The target is an acid protease from Flavobacteriaceae.

Target sequence: MSSLRSLLEDADFTRLSLKKTLTLHYKVLAKINGCTCWLIVDTGASTSCINLDEAENLKMQFSESEIKATGAGASDLQTQISEGNALKLGAWKRTNMSFIVMDLSHVNAGLAQAGEDPIIGILGADVLKQARAVIDYGRNCMYFKM

Starting antibody Fv, numbered sequentially along each chain: VH: QVQLQESGPGLVKPSETLSLTCTVSGFSDTNIIIHWVRQAPGKGLEWLGVIYYDGDSRYNTPFTSRLTISVDTSKNQFSLKLSSVTAADTAVYYCARAVSTALLHWGQGTLVTVSS VL: EIVLTQSPDFQSVTPKEKVTITCRASQSVSFLLHWYQQKPDQSPKLLIKHASELVSGIPSRFSGSGSGTDFTLTINSLEAEDAATYYCQQGNSTPWTFGQGTKLEIK

Computed backbone of the complex, before any changes:
Amino acid sequence: MSSLRSLLEDADFTRLSLKKTLTLHYKVLAKINGCTCWLIVDTGASTSCINLDEAENLKMQFSESEIKATGAGASDLQTQISEGNALKLGAWKRTNMSFIVMDLSHVNAGLAQAGEDPIIGILGADVLKQARAVIDYGRNCMYFKM
Amino acid sequence: QVQLQESGPGLVKPSETLSLTCTVSGFSDTNIIIHWVRQAPGKGLEWLGVIYYDGDSRYNTPFTSRLTISVDTSKNQFSLKLSSVTAADTAVYYCARAVSTALLHWGQGTLVTVSS
Amino acid sequence: EIVLTQSPDFQSVTPKEKVTITCRASQSVSFLLHWYQQKPDQSPKLLIKHASELVSGIPSRFSGSGSGTDFTLTINSLEAEDAATYYCQQGNSTPWTFGQGTKLEIK
Repeated sequence: MSSLRSLLEDADFTRLSLKKTLTLHYKVLAKINGCTCWLIVDTGASTSCINLDEAENLKMQFSESEIKATGAGASDLQTQISEGNALKLGAWKRTNMSFIVMDLSHVNAGLAQAGEDPIIGILGADVLKQARAVIDYGRNCMYFKM
Repeated sequence: QVQLQESGPGLVKPSETLSLTCTVSGFSDTNIIIHWVRQAPGKGLEWLGVIYYDGDSRYNTPFTSRLTISVDTSKNQFSLKLSSVTAADTAVYYCARAVSTALLHWGQGTLVTVSS
Repeated sequence: EIVLTQSPDFQSVTPKEKVTITCRASQSVSFLLHWYQQKPDQSPKLLIKHASELVSGIPSRFSGSGSGTDFTLTINSLEAEDAATYYCQQGNSTPWTFGQGTKLEIK
């Protein structure tokens, strides 16, 4: 009998380990522009985003804000868009990735009260859909289509 | 508390290489990023470039041929070298650390005079 | 590169007056515009980040406003210790750039 892992790996999916946080979220190890970071996996987030305080650490540059910031929707004065980023999760690599960049200080203040490290960013549905993600909560992993 | 201190010779002869060190203390992570800014006497602030802890760097365009910014991670020391200096390179040189894109922590600055 | 133009270049002011300094960007910098104070023989000191966010430890008489291309630093009820040169800086695009500075003197 084929395991889920063997079925997906035979279909050109790569397996990514997940780590559970103290706040009952799952995070995945990634590289953005060659810089290692942990991203919270959040299927309820429509777009992937990065904490503004971490954007420089990840070598992000912002797009021309008038066009992209307004295109991002709500409160454009407090968000920016970074385009052209390299994103790597295990063997899965993509270029020209876009992230919303916003101030996550309120979220991080709450996490600090719970004894959790600040989040660097969120891997949302935009990337998960692009990668045809399969999340296996029972085995603390997910699979991305190569 | 993050502290930065610039050091180097105060006088450099024309055509030689200006060499500075920024020593950083009071941080607990491996992702510190250092910006270099200079200020000619009586003039404004000029961003020179940035160095990431992994040794990657970005330079302001006029300096790409003469400027080298580097890091020695074993000593948490950041270096700036500017070759072929002229009197126009006389300035106070600062290293600084950003929060977001704002320069929050600054060194005290070191004056470098380019003169015969 | 993004050019930041401050106004005025110089202003002589009386204590307790309101002071307004403007910064205009050659293209949008969104909210990524920051203000610094520099006193003679000192390093610049960050006052305001993200256009309007007062940095911890900075007196509340300082405030900032604006977005996109037009920004303002305001000092309500100027004090003698506020005599300094003020710079805006954009962090939206590398190279990061500064305005030319505004020197405030106290009468």

Every structure and effect described here is a computer prediction, not a measurement.

## Mutant 1

What happens on swapping heavy-chain Arg58 to His?

Prediction: The swap is very harmful relative to the starting design, our first baseline. Arg58 only grazes target Gln61, yet with His the antibody cannot be placed reliably. So faint a contact does not explain so large an effect.

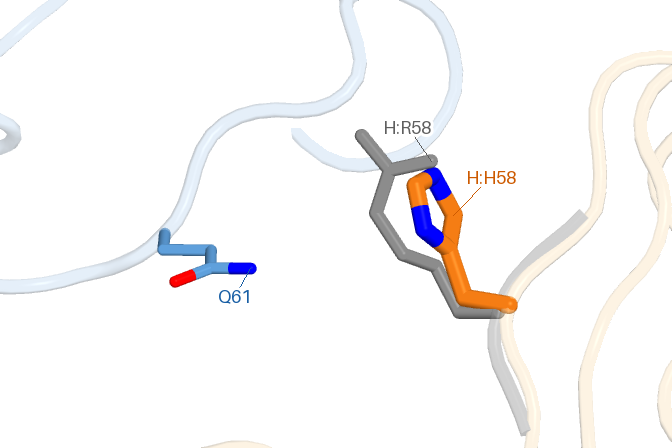
Heavy-chain Arg58 to His, overlaid on the baseline pose, with the old side chain gray, the new one orange and target Gln61 blue. Throughout, dashed lines are the polar contacts of just the one model drawn; the text goes by what most predictions agree on, which may be fewer bonds.

## Mutant 2

How does light-chain Thr94 to Ser fare?

Prediction: It is harmless, and the baseline stays. Thr94 hydrogen-bonds to target Gln61, whereas Ser makes no lasting contact, which suggests that this bond contributes little.

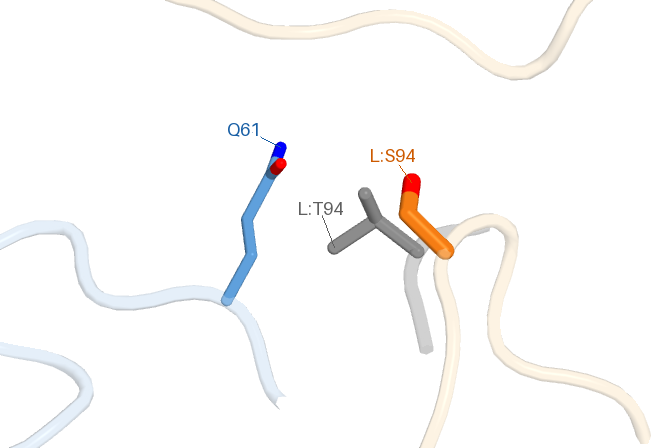
Light-chain Thr94 to Ser, beside target Gln61.

## Mutant 3

What does heavy-chain Asp54 to Trp do?

Prediction: The swap is severely damaging and is dropped. Asp54 forms a salt bridge with target Lys59, while the mutant has no dependable pose. Losing the charge pair, adding a bulky ring, or both may be responsible.

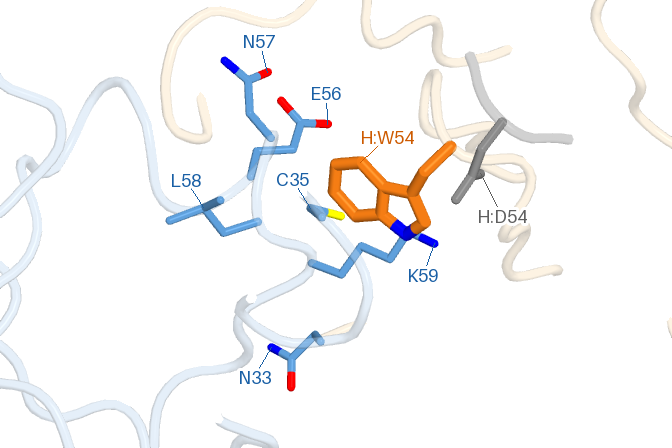
Heavy-chain Asp54 to Trp, overlaid on the baseline pose near target Asn57, Leu58 and Lys59.

## Mutant 4

What follows from light-chain Asn92 to Lys?

Prediction: This is helpful, and the mutant becomes the baseline. Lys keeps Asn's hydrogen bond to target Gln80, and also lies against target Phe62 and bonds to the backbone of target Ser63. Light-chain Ser30 and Leu32 gain a hydrogen bond and a packing contact, respectively, with target Gln80, while light-chain Thr94 loses its bond. The longer side chain may improve the fit around this patch.

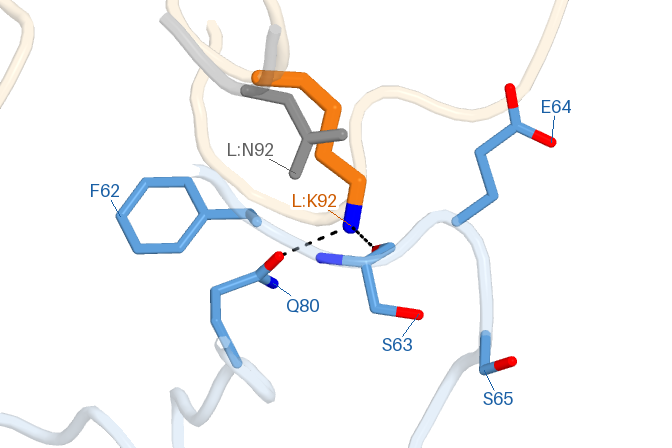
Light-chain Asn92 to Lys, with target Phe62, Ser63 and Gln80.

## Mutant 5

What if heavy-chain Tyr53 to Leu accompanies light-chain Lys92 to Asn?

Prediction: The pair is very harmful, so the baseline stands. Tyr53 brushes target Cys35 and Asn57, whereas Leu holds no contact. Asn92 here retains the contacts of Lys, but light-chain Ser30, Phe31 and Leu32 all lose contacts with target Gln80. Neither swap can be blamed alone.

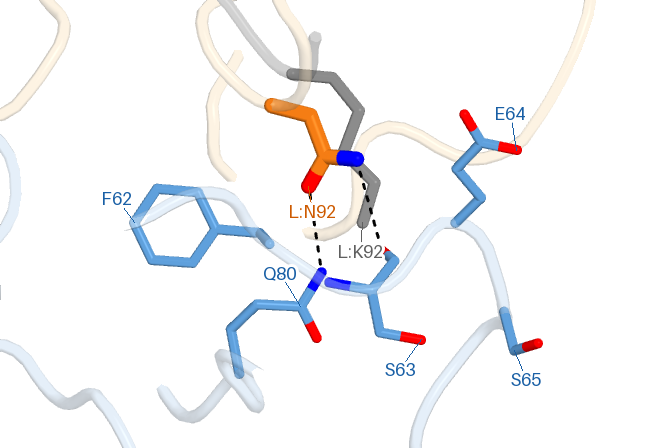
Light-chain Lys92 to Asn, with target Phe62, Ser63 and Gln80.

## Mutant 6

How do heavy-chain Ala98 to Ser and Thr101 to Tyr fare together?

Prediction: They are advantageous, and both enter the baseline. The old residues hardly reach the target. Ser98 now hydrogen-bonds to target Glu56, which loses its bond to heavy-chain His35. Tyr101 packs against target Leu52, Ala55, Glu56 and Phe62 and bonds to the target backbone at Ala55, Glu56 and Met60.

The backbones of heavy-chain Ser100 and Tyr101 also bond to target Glu56, and Ser100 gains a bond to target Asp53. A ring covering nonpolar surface and donors surrounding an acid could both help, but their shares cannot be separated.

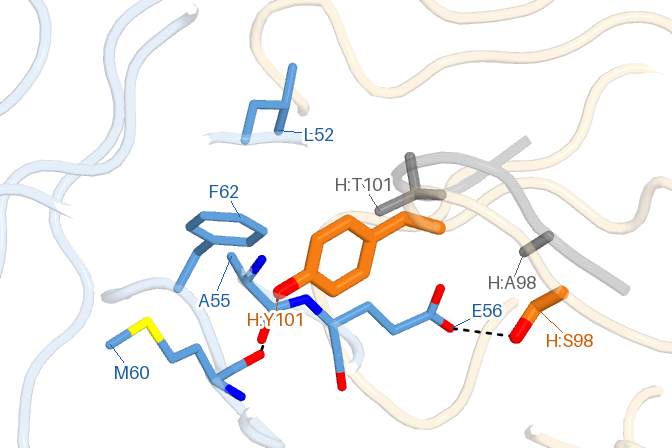
Heavy-chain Ala98 to Ser and Thr101 to Tyr, with target Leu52, Ala55, Glu56, Met60 and Phe62.

## Mutant 7

What comes of heavy-chain Ser98 to Asp with light-chain Leu32 to Thr?

Prediction: The combination is severely damaging and is discarded. In the baseline, Ser98 bonds to target Glu56 and Leu32 rests on target Phe62, but the mutant cannot be positioned with confidence. Asp may repel the nearby acid, and the smaller, polar Thr may cover the ring poorly.

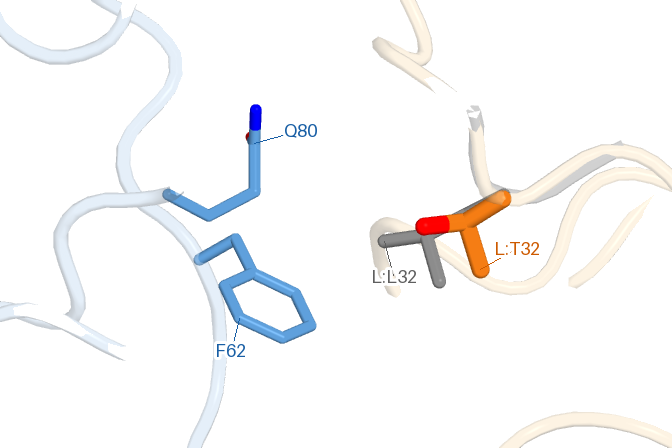
Light-chain Leu32 to Thr, overlaid on the baseline pose near target Phe62 and Gln80.

## Mutant 8

What about heavy-chain Tyr101 to Phe with light-chain Leu32 to Tyr?

Prediction: Together they are very harmful, and neither is kept. Phe101 lacks the hydroxyl that bonds to the target backbone, and it loses contact with target Leu52. Tyr32 keeps Leu's contact with target Phe62 and extends to target Leu52 and Gln80. The two rings may compete for space, though this pair alone cannot show which swap matters.

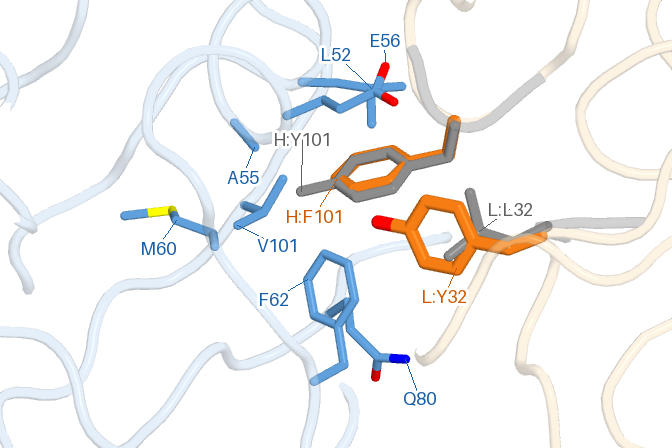
Heavy-chain Tyr101 to Phe and light-chain Leu32 to Tyr, with target Leu52, Glu56, Phe62 and Gln80.

## Mutant 9

What do light-chain Glu53 to Lys and Gly91 to Ser do?

Prediction: The pair is helpful and joins the baseline. Neither old residue has a stable target contact. Lys53 forms a salt bridge with target Asp103, Ser91 just skims target Phe62, and light-chain Thr94 regains its bond to target Gln61. The new charge pair is a plausible reason, but neither swap is tested alone.

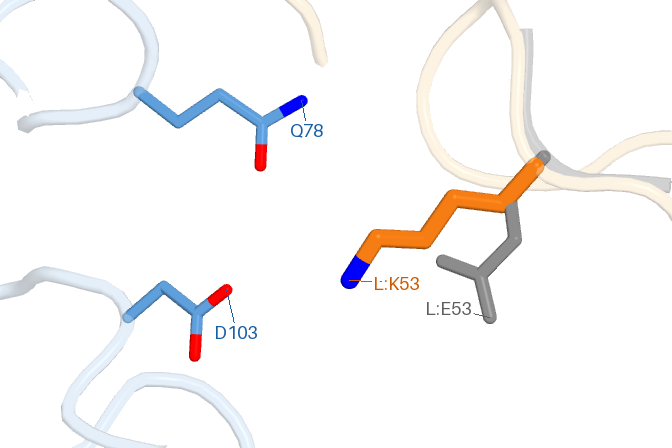
Light-chain Glu53 to Lys, with target Gln78 and Asp103.

## Mutant 10

How does heavy-chain Asn31 to Gln compare?

Prediction: It is tolerated, leaving the baseline as it is. Both amides rest against target Asn57, and Gln adds a hydrogen bond to it. That bond may merely replace one with water.

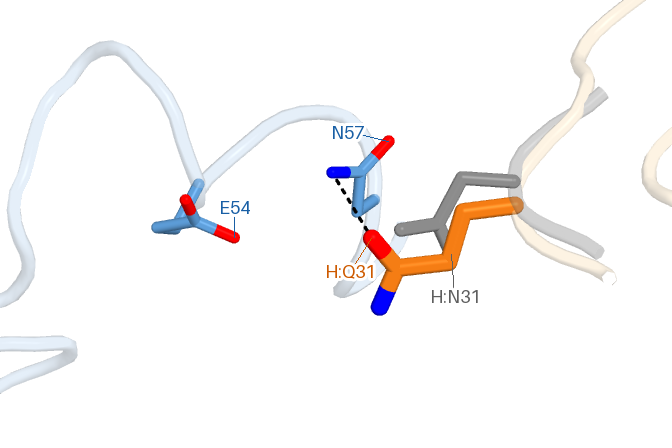
Heavy-chain Asn31 to Gln, with target Glu54 and Asn57.

## Mutant 11

What if heavy-chain Tyr101 to Phe is paired with light-chain Lys92 to Asn?

Prediction: These swaps are harmless but are not carried forward. Phe101 loses the bonds to the target backbone, yet keeps all of Tyr's packing and its own backbone bond to target Glu56. Asn92 retains only the bond to target Gln80.

The ring at heavy-chain 101 thus seems to matter more than its hydroxyl, and Lys92 looks dispensable in this setting. Suspicion shifts to heavy-chain Leu53 in mutant 5 and light-chain Tyr32 in mutant 8, although the baselines differ.

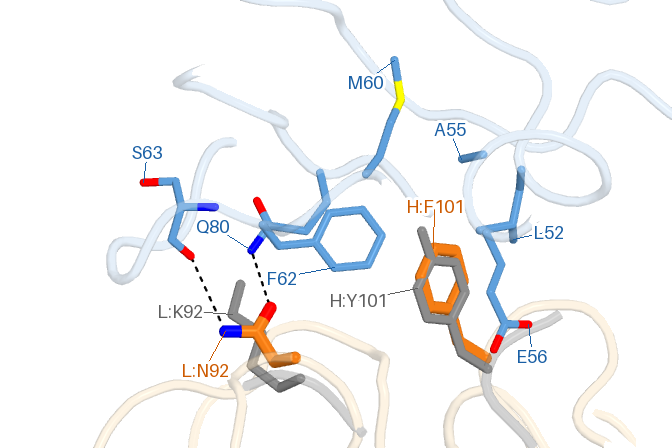
Heavy-chain Tyr101 to Phe and light-chain Lys92 to Asn, with target Leu52, Glu56, Phe62, Ser63 and Gln80.

## Mutant 12

What results from heavy-chain Ile33 to Lys and Tyr101 to His?

Prediction: The result is harmful, and the baseline holds. Lys33 touches target Glu56, as Ile does, and adds a bond to target Asn57. His101 keeps Tyr's packing partners but bonds to the target backbone at Leu52 instead of Ala55, Glu56 and Met60. Contacts with target Gln61 are lost elsewhere. A smaller, more polar ring may suit this patch less well, or Lys33 may carry the cost.

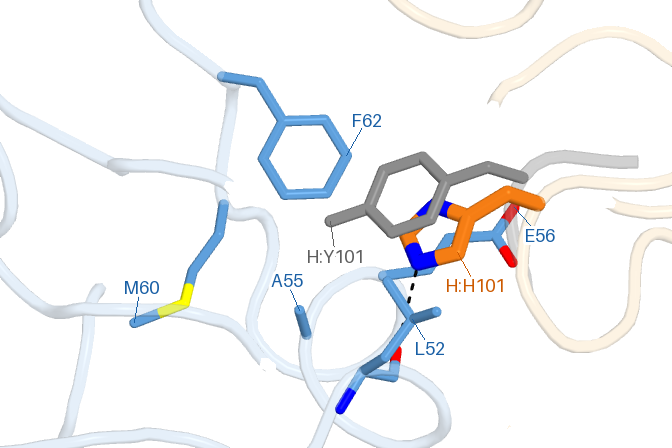
Heavy-chain Tyr101 to His, with target Leu52, Ala55, Glu56, Met60 and Phe62.

## Mutant 13

How do heavy-chain Asp54 to Gly and Tyr101 to Pro perform?

Prediction: They are severely damaging and are set aside. Gly54 gives up the salt bridge to target Lys59. Pro101, with no aromatic ring or backbone NH, touches only target Leu52, and heavy-chain Ser100 also loses its backbone bond to target Glu56. The losses at either site could account for the decline.

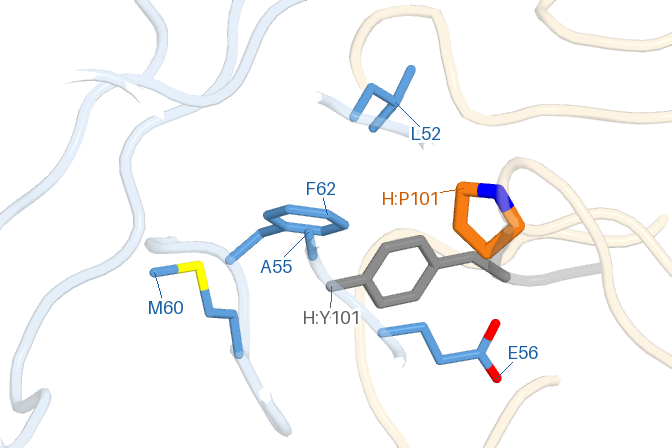
Heavy-chain Tyr101 to Pro, with target Leu52, Ala55, Glu56, Met60 and Phe62.

## Mutant 14

What is the effect of heavy-chain Tyr52 to Phe?

Prediction: The swap is tolerated, with no change of baseline. Either ring lies against target Lys59, so the hydroxyl appears unnecessary. Heavy-chain Arg58 gains a bond to that lysine's backbone, without evident benefit.

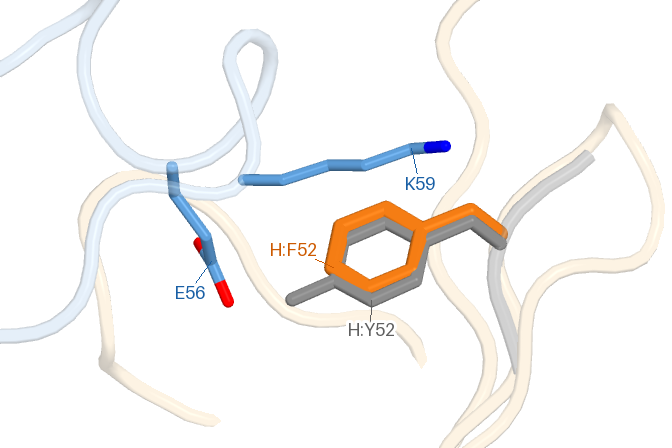
Heavy-chain Tyr52 to Phe, with target Glu56 and Lys59.

## What the predictions favor

Mutant 9 ranks best overall, far above the start, and its interface is modelled with confidence. It carries heavy-chain Ala98 to Ser and Thr101 to Tyr, plus light-chain Glu53 to Lys, Gly91 to Ser and Asn92 to Lys.

Its sequence: VH: QVQLQESGPGLVKPSETLSLTCTVSGFSDTNIIIHWVRQAPGKGLEWLGVIYYDGDSRYNTPFTSRLTISVDTSKNQFSLKLSSVTAADTAVYYCARSVSYALLHWGQGTLVTVSS VL: EIVLTQSPDFQSVTPKEKVTITCRASQSVSFLLHWYQQKPDQSPKLLIKHASKLVSGIPSRFSGSGSGTDFTLTINSLEAEDAATYYCQQSKSTPWTFGQGTKLEIK

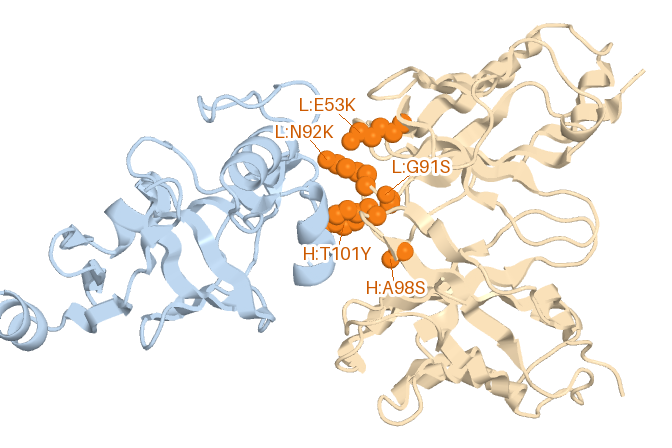
The whole final complex, with the target pale blue, the antibody pale orange and side chains that differ from the start as orange spheres.

The predictions favor an aromatic ring, Tyr or Phe, at heavy-chain 101, covering target Leu52, Ala55, Glu56 and Phe62. Beside it, heavy-chain Ser98 and the loop backbone offer hydrogen bonds to target Glu56. The favored design also pairs opposite charges: heavy-chain Asp54 and Asp56 with target Lys59, and light-chain Lys53 with target Asp103. Light-chain Phe31, Leu32 and Lys92 engage the target around Leu52, Phe62 and Gln80, though Asn can serve at 92 in the final setting.

Conservative swaps are tolerated at heavy-chain 31 and 52 and light-chain 94. The clearest things to avoid are His at heavy-chain 58 and Trp at heavy-chain 54. With less certainty, because they come in pairs, the predictions also disfavor Thr or Tyr at light-chain 32 and, in the heavy chain, Lys33, Leu53, Gly54, Asp98, and His or Pro at 101.